The target was pullulanase from Bacillales, possibly a single domain of it: MEIKEVKVDKIKDPFGILSGQRYEFLLNVEVDEEDELFTPSGLYVRVVYAAAAEGSDSRIVTHEIRERGTDKVLDFELEEEELAEFAAFCSAHVAESDKK

The starting antibody Fv, with heavy (HC) and light (LC) chains each numbered sequentially, was: VH: DVQLQESGPSLVKPSQTLSLTCSVTGDPSKIRILSWIRKFPGNRLEYMGFVFSSGPTGYNPSLKSRISITRDTSKNQYYLDLNSVTTEDTATYYCANFHGVYWGQGTLVTVSA VL: DIVLTQSPATLSVTPGNSVSLSCRASQSVGNKLHWYQQKSHESPRLLIKYTNKLESGIPSRFSGSGSGTDFTLSINSVETEDFGMYFCQQFDPTRITFGGGTKLEIK

Modelled complex:
Amino acid sequence: MEIKEVKVDKIKDPFGILSGQRYEFLLNVEVDEEDELFTPSGLYVRVVYAAAAEGSDSRIVTHEIRERGTDKVLDFELEEEELAEFAAFCSAHVAESDKK
Amino acid sequence: DVQLQESGPSLVKPSQTLSLTCSVTGDPSKIRILSWIRKFPGNRLEYMGFVFSSGPTGYNPSLKSRISITRDTSKNQYYLDLNSVTTEDTATYYCANFHGVYWGQGTLVTVSA
Amino acid sequence: DIVLTQSPATLSVTPGNSVSLSCRASQSVGNKLHWYQQKSHESPRLLIKYTNKLESGIPSRFSGSGSGTDFTLSINSVETEDFGMYFCQQFDPTRITFGGGTKLEIK
């Protein structure tokens, strides 16, 4: 599963309930045509990423694999190795975004 | 399968830039994220940073001002540049895939006047 | 930074006996902890991923346990080829760190 395009937004926490900053990533992904996830309309992964804060680590809080166009949540989950790669991607992208 | 191999100079003078190459042979699709790790005298390991084959990087904050990790996907090569080296940068340098399954053999780099 | 403290620094064992190596994190890392072996003149070798998942090709005498901040690598019936350095690694993507290592040596 290869990440192609990214859209990121900060998640607002006006009441200060969350530890650290959270981000919503919408990641367009590409899979091999032989993959059972393959669909002609394409896929994206919605990731809620929590940046590291005092007392907590960086992590993917939740993720969903969705069909493009319909936004239908598919009944599949990323494997641990894929989650680690997506977490590394989110971390790298947050560092670049904060330079703005 | 996939094989990684580090190459570059074994001796670098202080204040110079240390430049290393990691060459990927076999199945390059097994490497989506390439990491650089170094081992100091005394057996301390330090994770230096990573680069996605698509370009995004993440660096150890302690090295952020001096480090650059790049790649040339057409050559299946990844590069480490560490600027302004001192004798404290003397170490064995490894490239590895992000998940730590594949490692190069390591190359000792000595920083000495 | 997440500091990983490995203990003991050196562990002497007679082959055939079992040992446990400790890795403690300064804050929770969930299950995101790997164990590596490094013998003299070799590159690190991944043994255990995600706390307790044995990497392909690693003998079943190796096992991992723990969660959060307290992790253990166990070796049942140590063999002569098991002597060397052992490192834990956590992989919080903001900072990936290694423990200081445990040297396993013949008693």
């Amino acid at each position: 599963m290869e990440i192609k395009e990214v859209k990121v937004d900060k998640i607002k926490d006006p009441f200060g309930i969350l530890s650290g900053q959270r981000y919503e990533f919408l990641l367009n992904v590409e899979v091999d045509e032989e993959d059972e996830l393959f669909t002609p309309s394409g896929l994206y992964v919605r990731v809620v990423y929590a940046a590291a804060a005092e007392g907590s680590d960086s992590r993917i809080v939740t993720h969903e694999i969705r069909e493009r166009g319909t936004d239908k949540v598919l009944d599949f989950e990323l494997e641990e190795e894929e989650l680690a790669e997506f977490a590394a991607f989110c971390s790298a992208h947050v560092a670049e975004s904060d330079k703005k | 399968d996939v094989q990684l191999q580090e190459s570059g100079p074994s001796l670098v003078k202080p204040s110079q830039t240390l430049s290393l190459t990691c060459s990927v042979t076999g199945d390059p699709s097994k490497i989506r994220i390439l990491s650089w790790i170094r081992k100091f005298p005394g057996n301390r390991l330090e994770y230096m940073g990573f680069v996605f084959s698509s370009g995004p990087t993440g660096y150890n904050p302690s090295l952020k001002s001096r480090i650059s990790i790049t790649r040339d996907t057409s050559k299946n090569q990844y590069y480490l540049d560490l600027n302004s080296v001192t004798t404290e940068d003397t170490a064995t340098y490894y490239c590895a895939n992000f998940h730590g399954v594949y490692w190069g053999q390591g190359t000792l780099v000595t920083v000495s006047a | 930074d997440i500091v990983l403290t490995q203990s003991p620094a050196t562990l002497s064992v007679t082959p055939g006996n079992s040992v446990s190596l400790s890795c403690r994190a300064s804050q929770s890392v969930g299950n995101k902890l790997h164990w590596y072996q490094q013998k003299s003149h070799e590159s690190p070798r991944l043994l255990i991923k995600y706390t307790n998942k044995l990497e392909s090709g690693i003998p079943s005498r190796f096992s991992g346990s723990g969660s959060g901040t307290d992790f253990t690598l166990s070796i049942n019936s140590v063999e002569t080829e098991d002597f060397g350095m052992y490192f834990c690694q956590q992989f919080d993507p903001t900072r990936i760190t290694f423990g200081g290592g445990t040297k396993l040596e013949i008693k």

All structures and binding outcomes here were computed, and none was measured.

## Design 1: HC F52H, LC D92S

In silico, HC F52H with LC D92S lowered affinity sharply relative to the baseline, the starting Fv. HC F52, in CDR-H2, had rested against target A88 and F89, and LC D92, in CDR-L3, against target D57. The variant could not be placed reliably. A smaller, polar histidine may have suited that hydrophobic patch poorly.

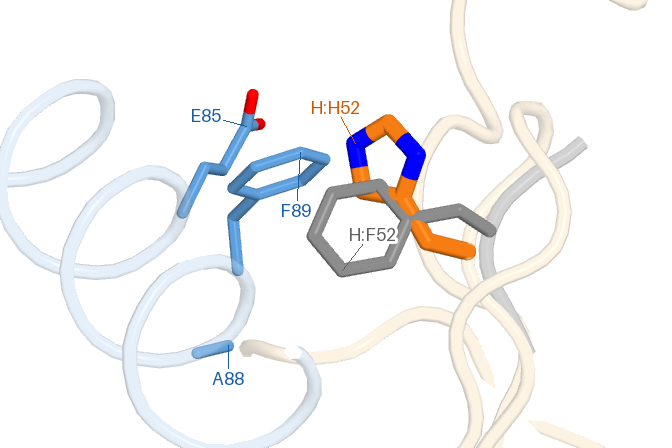
HC F52H overlaid on the baseline pose near target E85, A88 and F89, with the old side chain gray, the new one orange and target residues blue. Each close-up shows one of several predicted models, with close polar atoms joined by dashes; the text goes by what most predictions agree on, which may be fewer bonds.

## Design 2: HC F98V, LC F91I

The binder bearing HC F98V and LC F91I was predicted to engage far less tightly than the baseline. HC F98, in CDR-H3, had covered helical target residues A84, E85 and A88, while LC F91 grazed A84. No dependable pose emerged. Alanines leave a shallow surface that rings can cover, and the smaller branched replacements probably fell short.

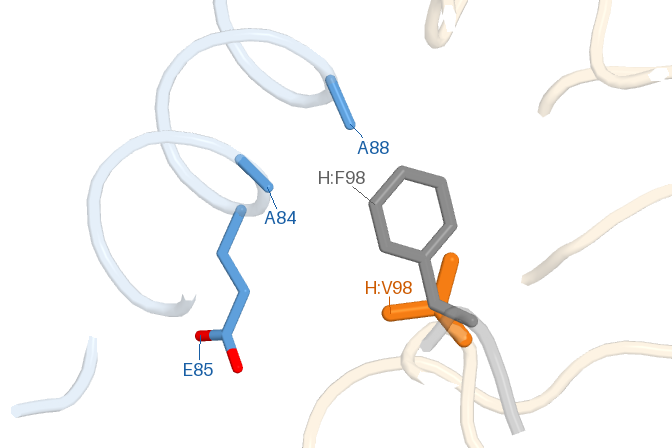
HC F98V with target A84, E85 and A88.

## Design 3: HC P56F, LC P93A

By the model's reckoning, HC P56F with LC P93A made a much weaker binder. HC P56 had touched target F89. LC P93 had nestled against target S58 and A87, its backbone hydrogen-bonded to target S91. Losing prolines may have loosened CDR-H2 or CDR-L3, but the pose was too uncertain to tell.

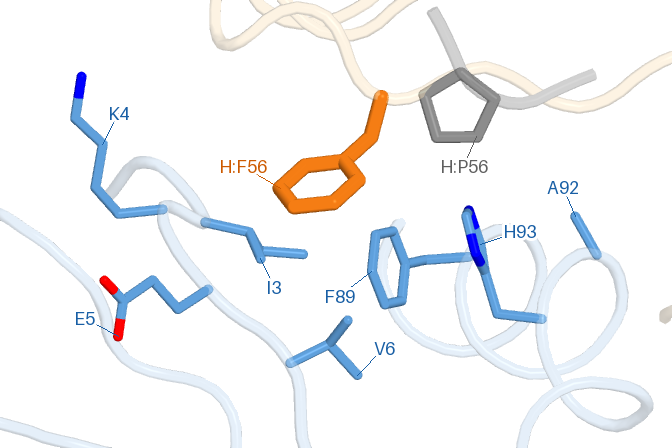
HC P56F near target V6, F89, A92 and H93.

## Design 4: LC V29I, LC P93A

For LC V29I with LC P93A, predicted affinity fell steeply. LC V29, in CDR-L1, had only brushed target D57, and again no convincing complex formed. Since isoleucine was a mild change at a marginal contact, suspicion fell on the recurring P93A, though it was never tested alone.

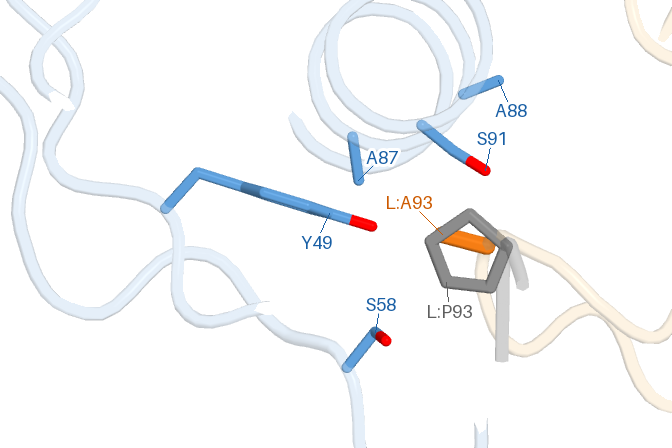
LC P93A near target S58, A87, A88 and S91.

## Design 5: HC R32E, LC K49P

Introducing HC R32E and LC K49P gave looser predicted binding. HC R32, in CDR-H1, had formed a salt bridge with target E85, as had framework residue LC K49 with target E81. The Fv adopted a different pose, in which neither replacement kept a stable contact. This acidic helix likely favored the positive charges, and proline may also have strained the framework.

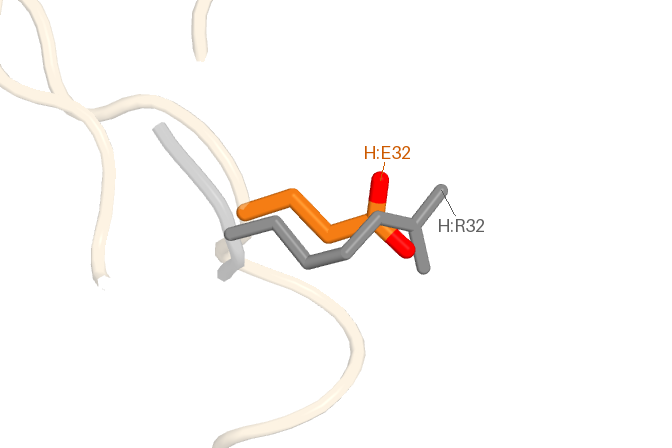
HC R32E with the old binder overlaid on the new pose, and no target residue near enough to draw.

## Design 6: HC F98V, LC Y50W

Computed affinity for HC F98V with LC Y50W dropped far below the baseline. LC Y50, in CDR-L2, had lain against target E80 and E81 and hydrogen-bonded to the E80 backbone. The variant found no trustworthy pose. Tryptophan may have been too bulky, but the repeated loss of the HC F98 ring could have been enough.

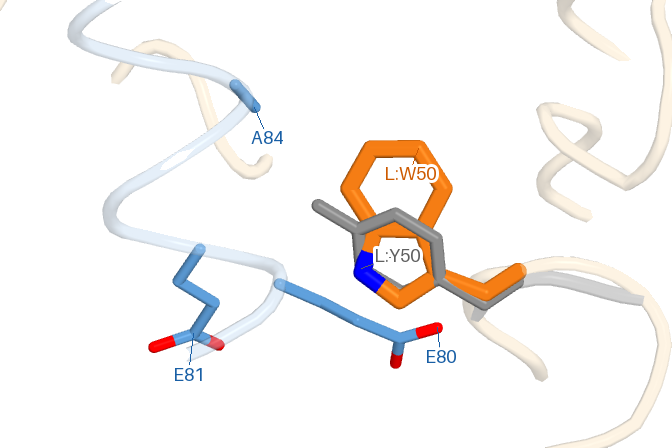
LC Y50W overlaid on the baseline pose beside target E80, E81 and A84.

## Design 7: HC F50Y, LC P93K

The Fv carrying HC F50Y and LC P93K was modelled as binding much less tightly. HC F50, in CDR-H2, had contacted target A88 and A92, and LC P93 had sat by target A87. The new pose was unresolved. A hydroxyl or a long charged side chain could each have been awkward against these small nonpolar residues.

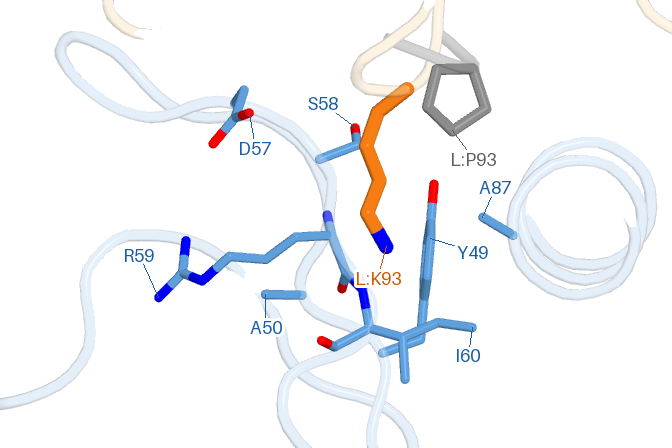
LC P93K overlaid on the baseline pose near target D57, S58, R59 and A87.

## Design 8: HC P56I, LC Y50F

The model judged HC P56I with LC Y50F a stronger binder than the baseline. Where proline had reached only target F89, HC I56 also met A92 and H93. LC F50 stayed against target E80 and E81 but gave up the backbone hydrogen bond, which appeared dispensable. Broader hydrophobic coverage was the likelier benefit, although the mutations were not separated. Both were carried into the new baseline.

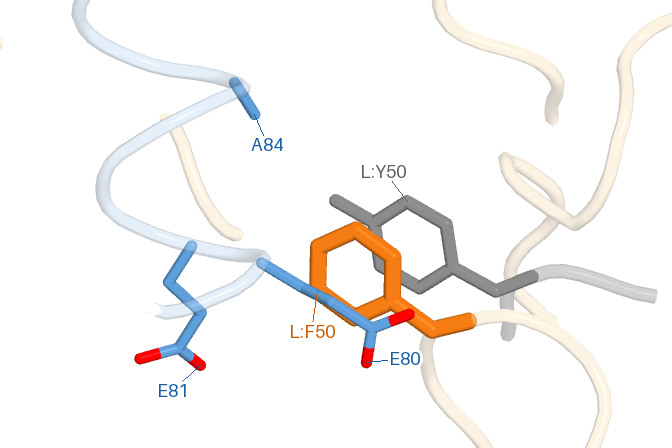
LC Y50F with target E80, E81 and A84.

## Design 9: HC H99Y, LC N31F

With HC H99Y and LC N31F, predicted affinity went down sharply. In CDR-H3, tyrosine preserved the histidine's contacts with target E81 and E85, including the E85 hydrogen bond, and added one to the E81 backbone. LC F31, however, lost the asparagine's hydrogen bond to target E80 and found no lasting partner. LC P93 gained contact with target A88 but lost its bond to target S91. Removing a polar partner for E80 plausibly contributed to the decline.

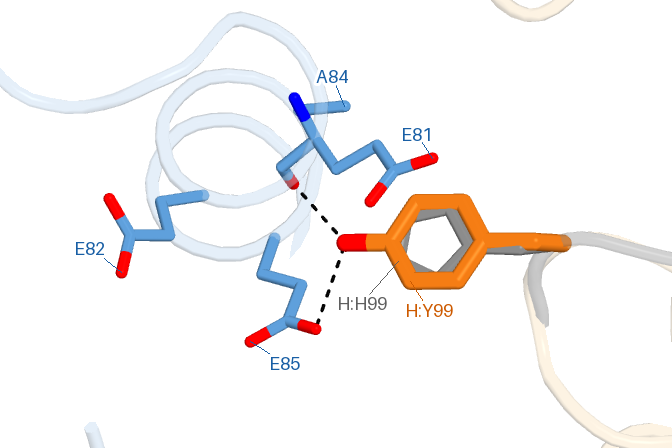
HC H99Y with target E81, E82, A84 and E85.

## Design 10: HC T57A, LC D92Y

Adding HC T57A and LC D92Y tightened predicted binding. HC position 57 only skimmed target A92, before and after. LC D92 had put a negative charge beside target D57, whereas tyrosine lay against both S56 and D57 in that loop. LC T94 gained contact with target S91 as LC P93 lost its hydrogen bond there. Relief of repulsion was a reasonable explanation, though serine had not rescued design 1, where HC F52 also changed. Both mutations joined the baseline.

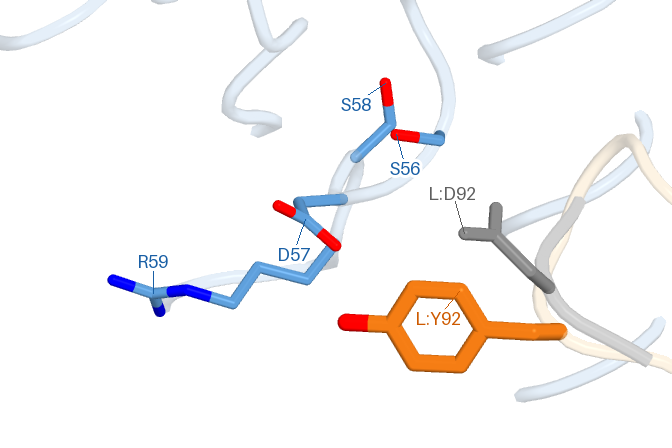
LC D92Y with target S56, D57, S58 and R59.

## Design 11: HC I33V, HC S54I

In silico, HC I33V with HC S54I improved affinity over the baseline. HC V33 kept the isoleucine's contact with target E85. HC S54 had scarcely reached target F89, but I54 bridged it to strand residues I3 and K4. HC F52 traded target A88 for I3 and E85.

The enlarged hydrophobic patch seemed to outweigh several costs: HC H99 lost its hydrogen bond to target E85, HC R32 left target E2, and HC K64 approached the like-charged target K99. This design became the baseline.

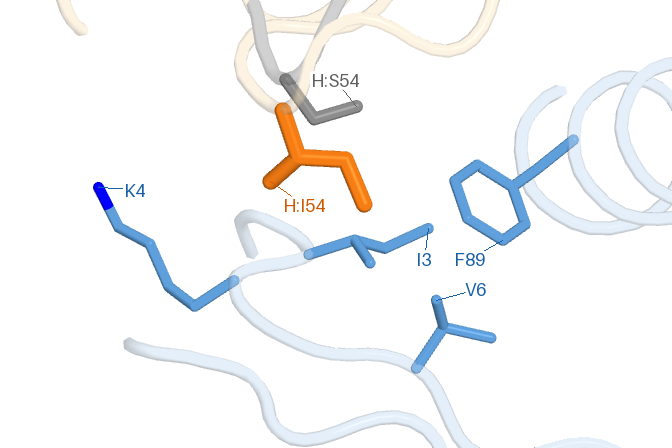
HC S54I with target I3, K4, V6 and F89.

## Design 12: HC F52V, HC A57M

The binder with HC F52V and HC A57M was expected to hold the target far less tightly than the baseline. HC F52 had spanned target I3, E85 and F89, while HC A57 lay at the fringe near target A92. No reliable pose remained. Valine was probably too short to replace the ring, although crowding by methionine could not be excluded.

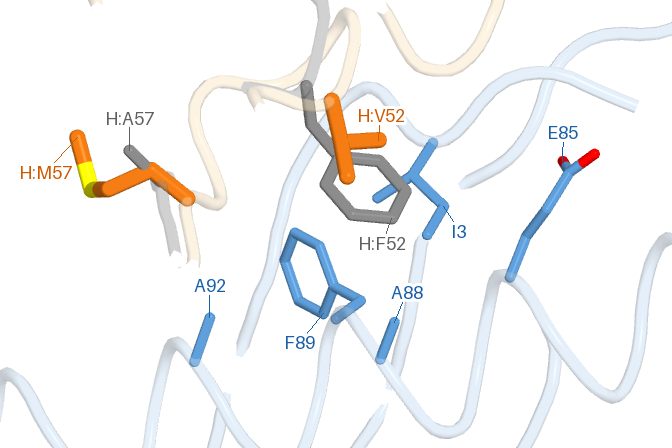
HC F52V and A57M overlaid on the baseline pose near target I3, E85, A88, F89 and A92.

## Design 13: HC R32T, HC F52Q

By the model's estimate, HC R32T with HC F52Q was a far weaker binder, and its placement was uncertain. Threonine could not reproduce the salt bridge to target E85, and glutamine offered a polar amide where a ring had met target I3 and F89. Either loss might have explained the result.

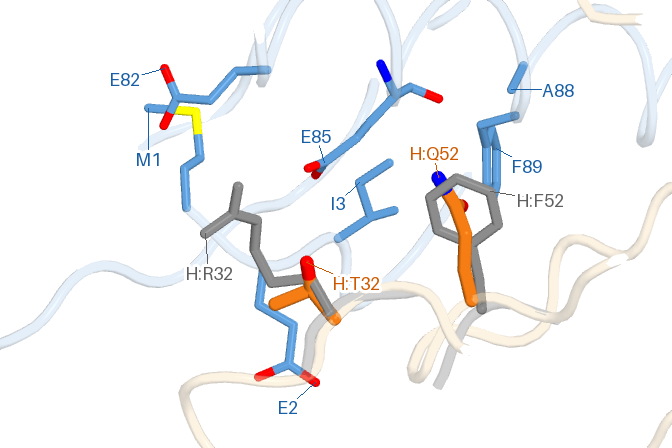
HC F52Q and R32T overlaid on the baseline pose near target E2, I3, E85 and F89.

## Design 14: HC I54D, LC R95L

For HC I54D with LC R95L, the prediction was a large fall in affinity. HC D54 still touched target F89 and hydrogen-bonded to H93, but abandoned I3 and K4. HC F52 slipped from target I3 to A88, and HC S53 moved its hydrogen bond from target E2 to the I3 backbone. In CDR-L3, leucine lost the arginine's hydrogen bond to the target E54 backbone. The new polar contacts apparently did not repay these losses.

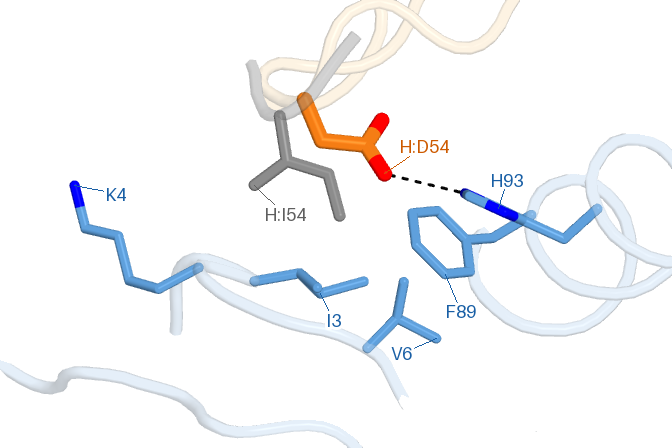
HC I54D with target I3, K4, V6, F89 and H93.

## Design 15: HC F52V, LC R95K

Introducing HC F52V and LC R95K left predicted binding much looser. HC V52 retained only target F89, the pose shifted, and HC S53 lost its hydrogen bond to target E2. LC K95 kept the charge but not the bond to target E54, suggesting that arginine's reach or geometry mattered, unless the shift itself broke that contact.

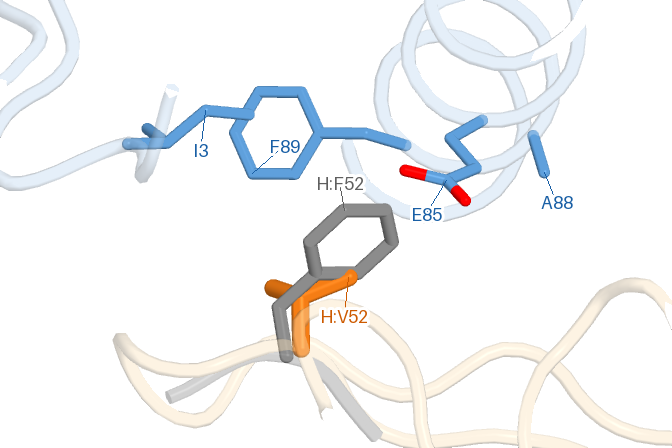
HC F52V with target I3, E85, A88 and F89.

## What the predictions favored

Design 11 was the best overall, with a confidently modelled interface and far stronger predicted binding than the start. It carried HC I33V, S54I, P56I and T57A, and LC Y50F and D92Y.

Its sequence was: VH: DVQLQESGPSLVKPSQTLSLTCSVTGDPSKIRVLSWIRKFPGNRLEYMGFVFSIGIAGYNPSLKSRISITRDTSKNQYYLDLNSVTTEDTATYYCANFHGVYWGQGTLVTVSA VL: DIVLTQSPATLSVTPGNSVSLSCRASQSVGNKLHWYQQKSHESPRLLIKFTNKLESGIPSRFSGSGSGTDFTLSINSVETEDFGMYFCQQFYPTRITFGGGTKLEIK

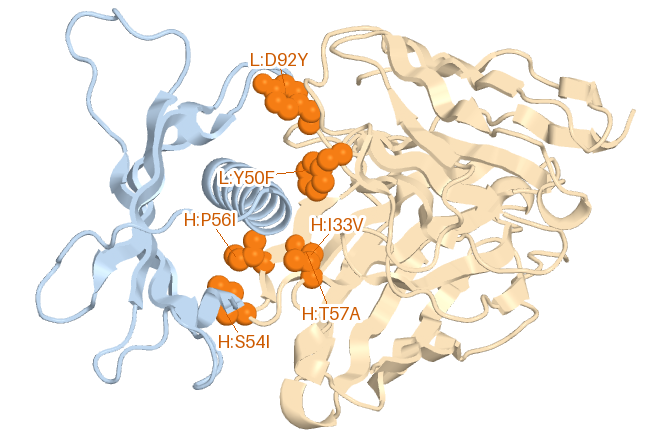
The whole final complex, with the target pale blue, the binder pale orange and side chains differing from the start as orange spheres.

The predictions favored hydrophobic coverage of the target helix and neighboring strand. Phenylalanines at HC 50, 52 and 98 and LC 91 covered target A84, A88, F89 and A92, while isoleucines at HC 54 and 56 extended the patch toward I3, K4 and H93. LC P93 supplied a compact contact with target A87.

The acidic end of the helix favored basic and polar partners: HC R32 for target E85, LC K49 and HC H99 for E81, and LC K53 and N31 for E80. The LC 50 ring lay there without needing a hydroxyl. On the target loop, LC R95 bonded to the E54 backbone, and a neutral LC 92 avoided repelling D57.

Because mutations always came in pairs, individual roles remained inferences. The predictions argued against shrinking the central aromatics or making them polar, replacing LC P93 or R95, putting an acid at HC 54, and removing the partners of the target's glutamates.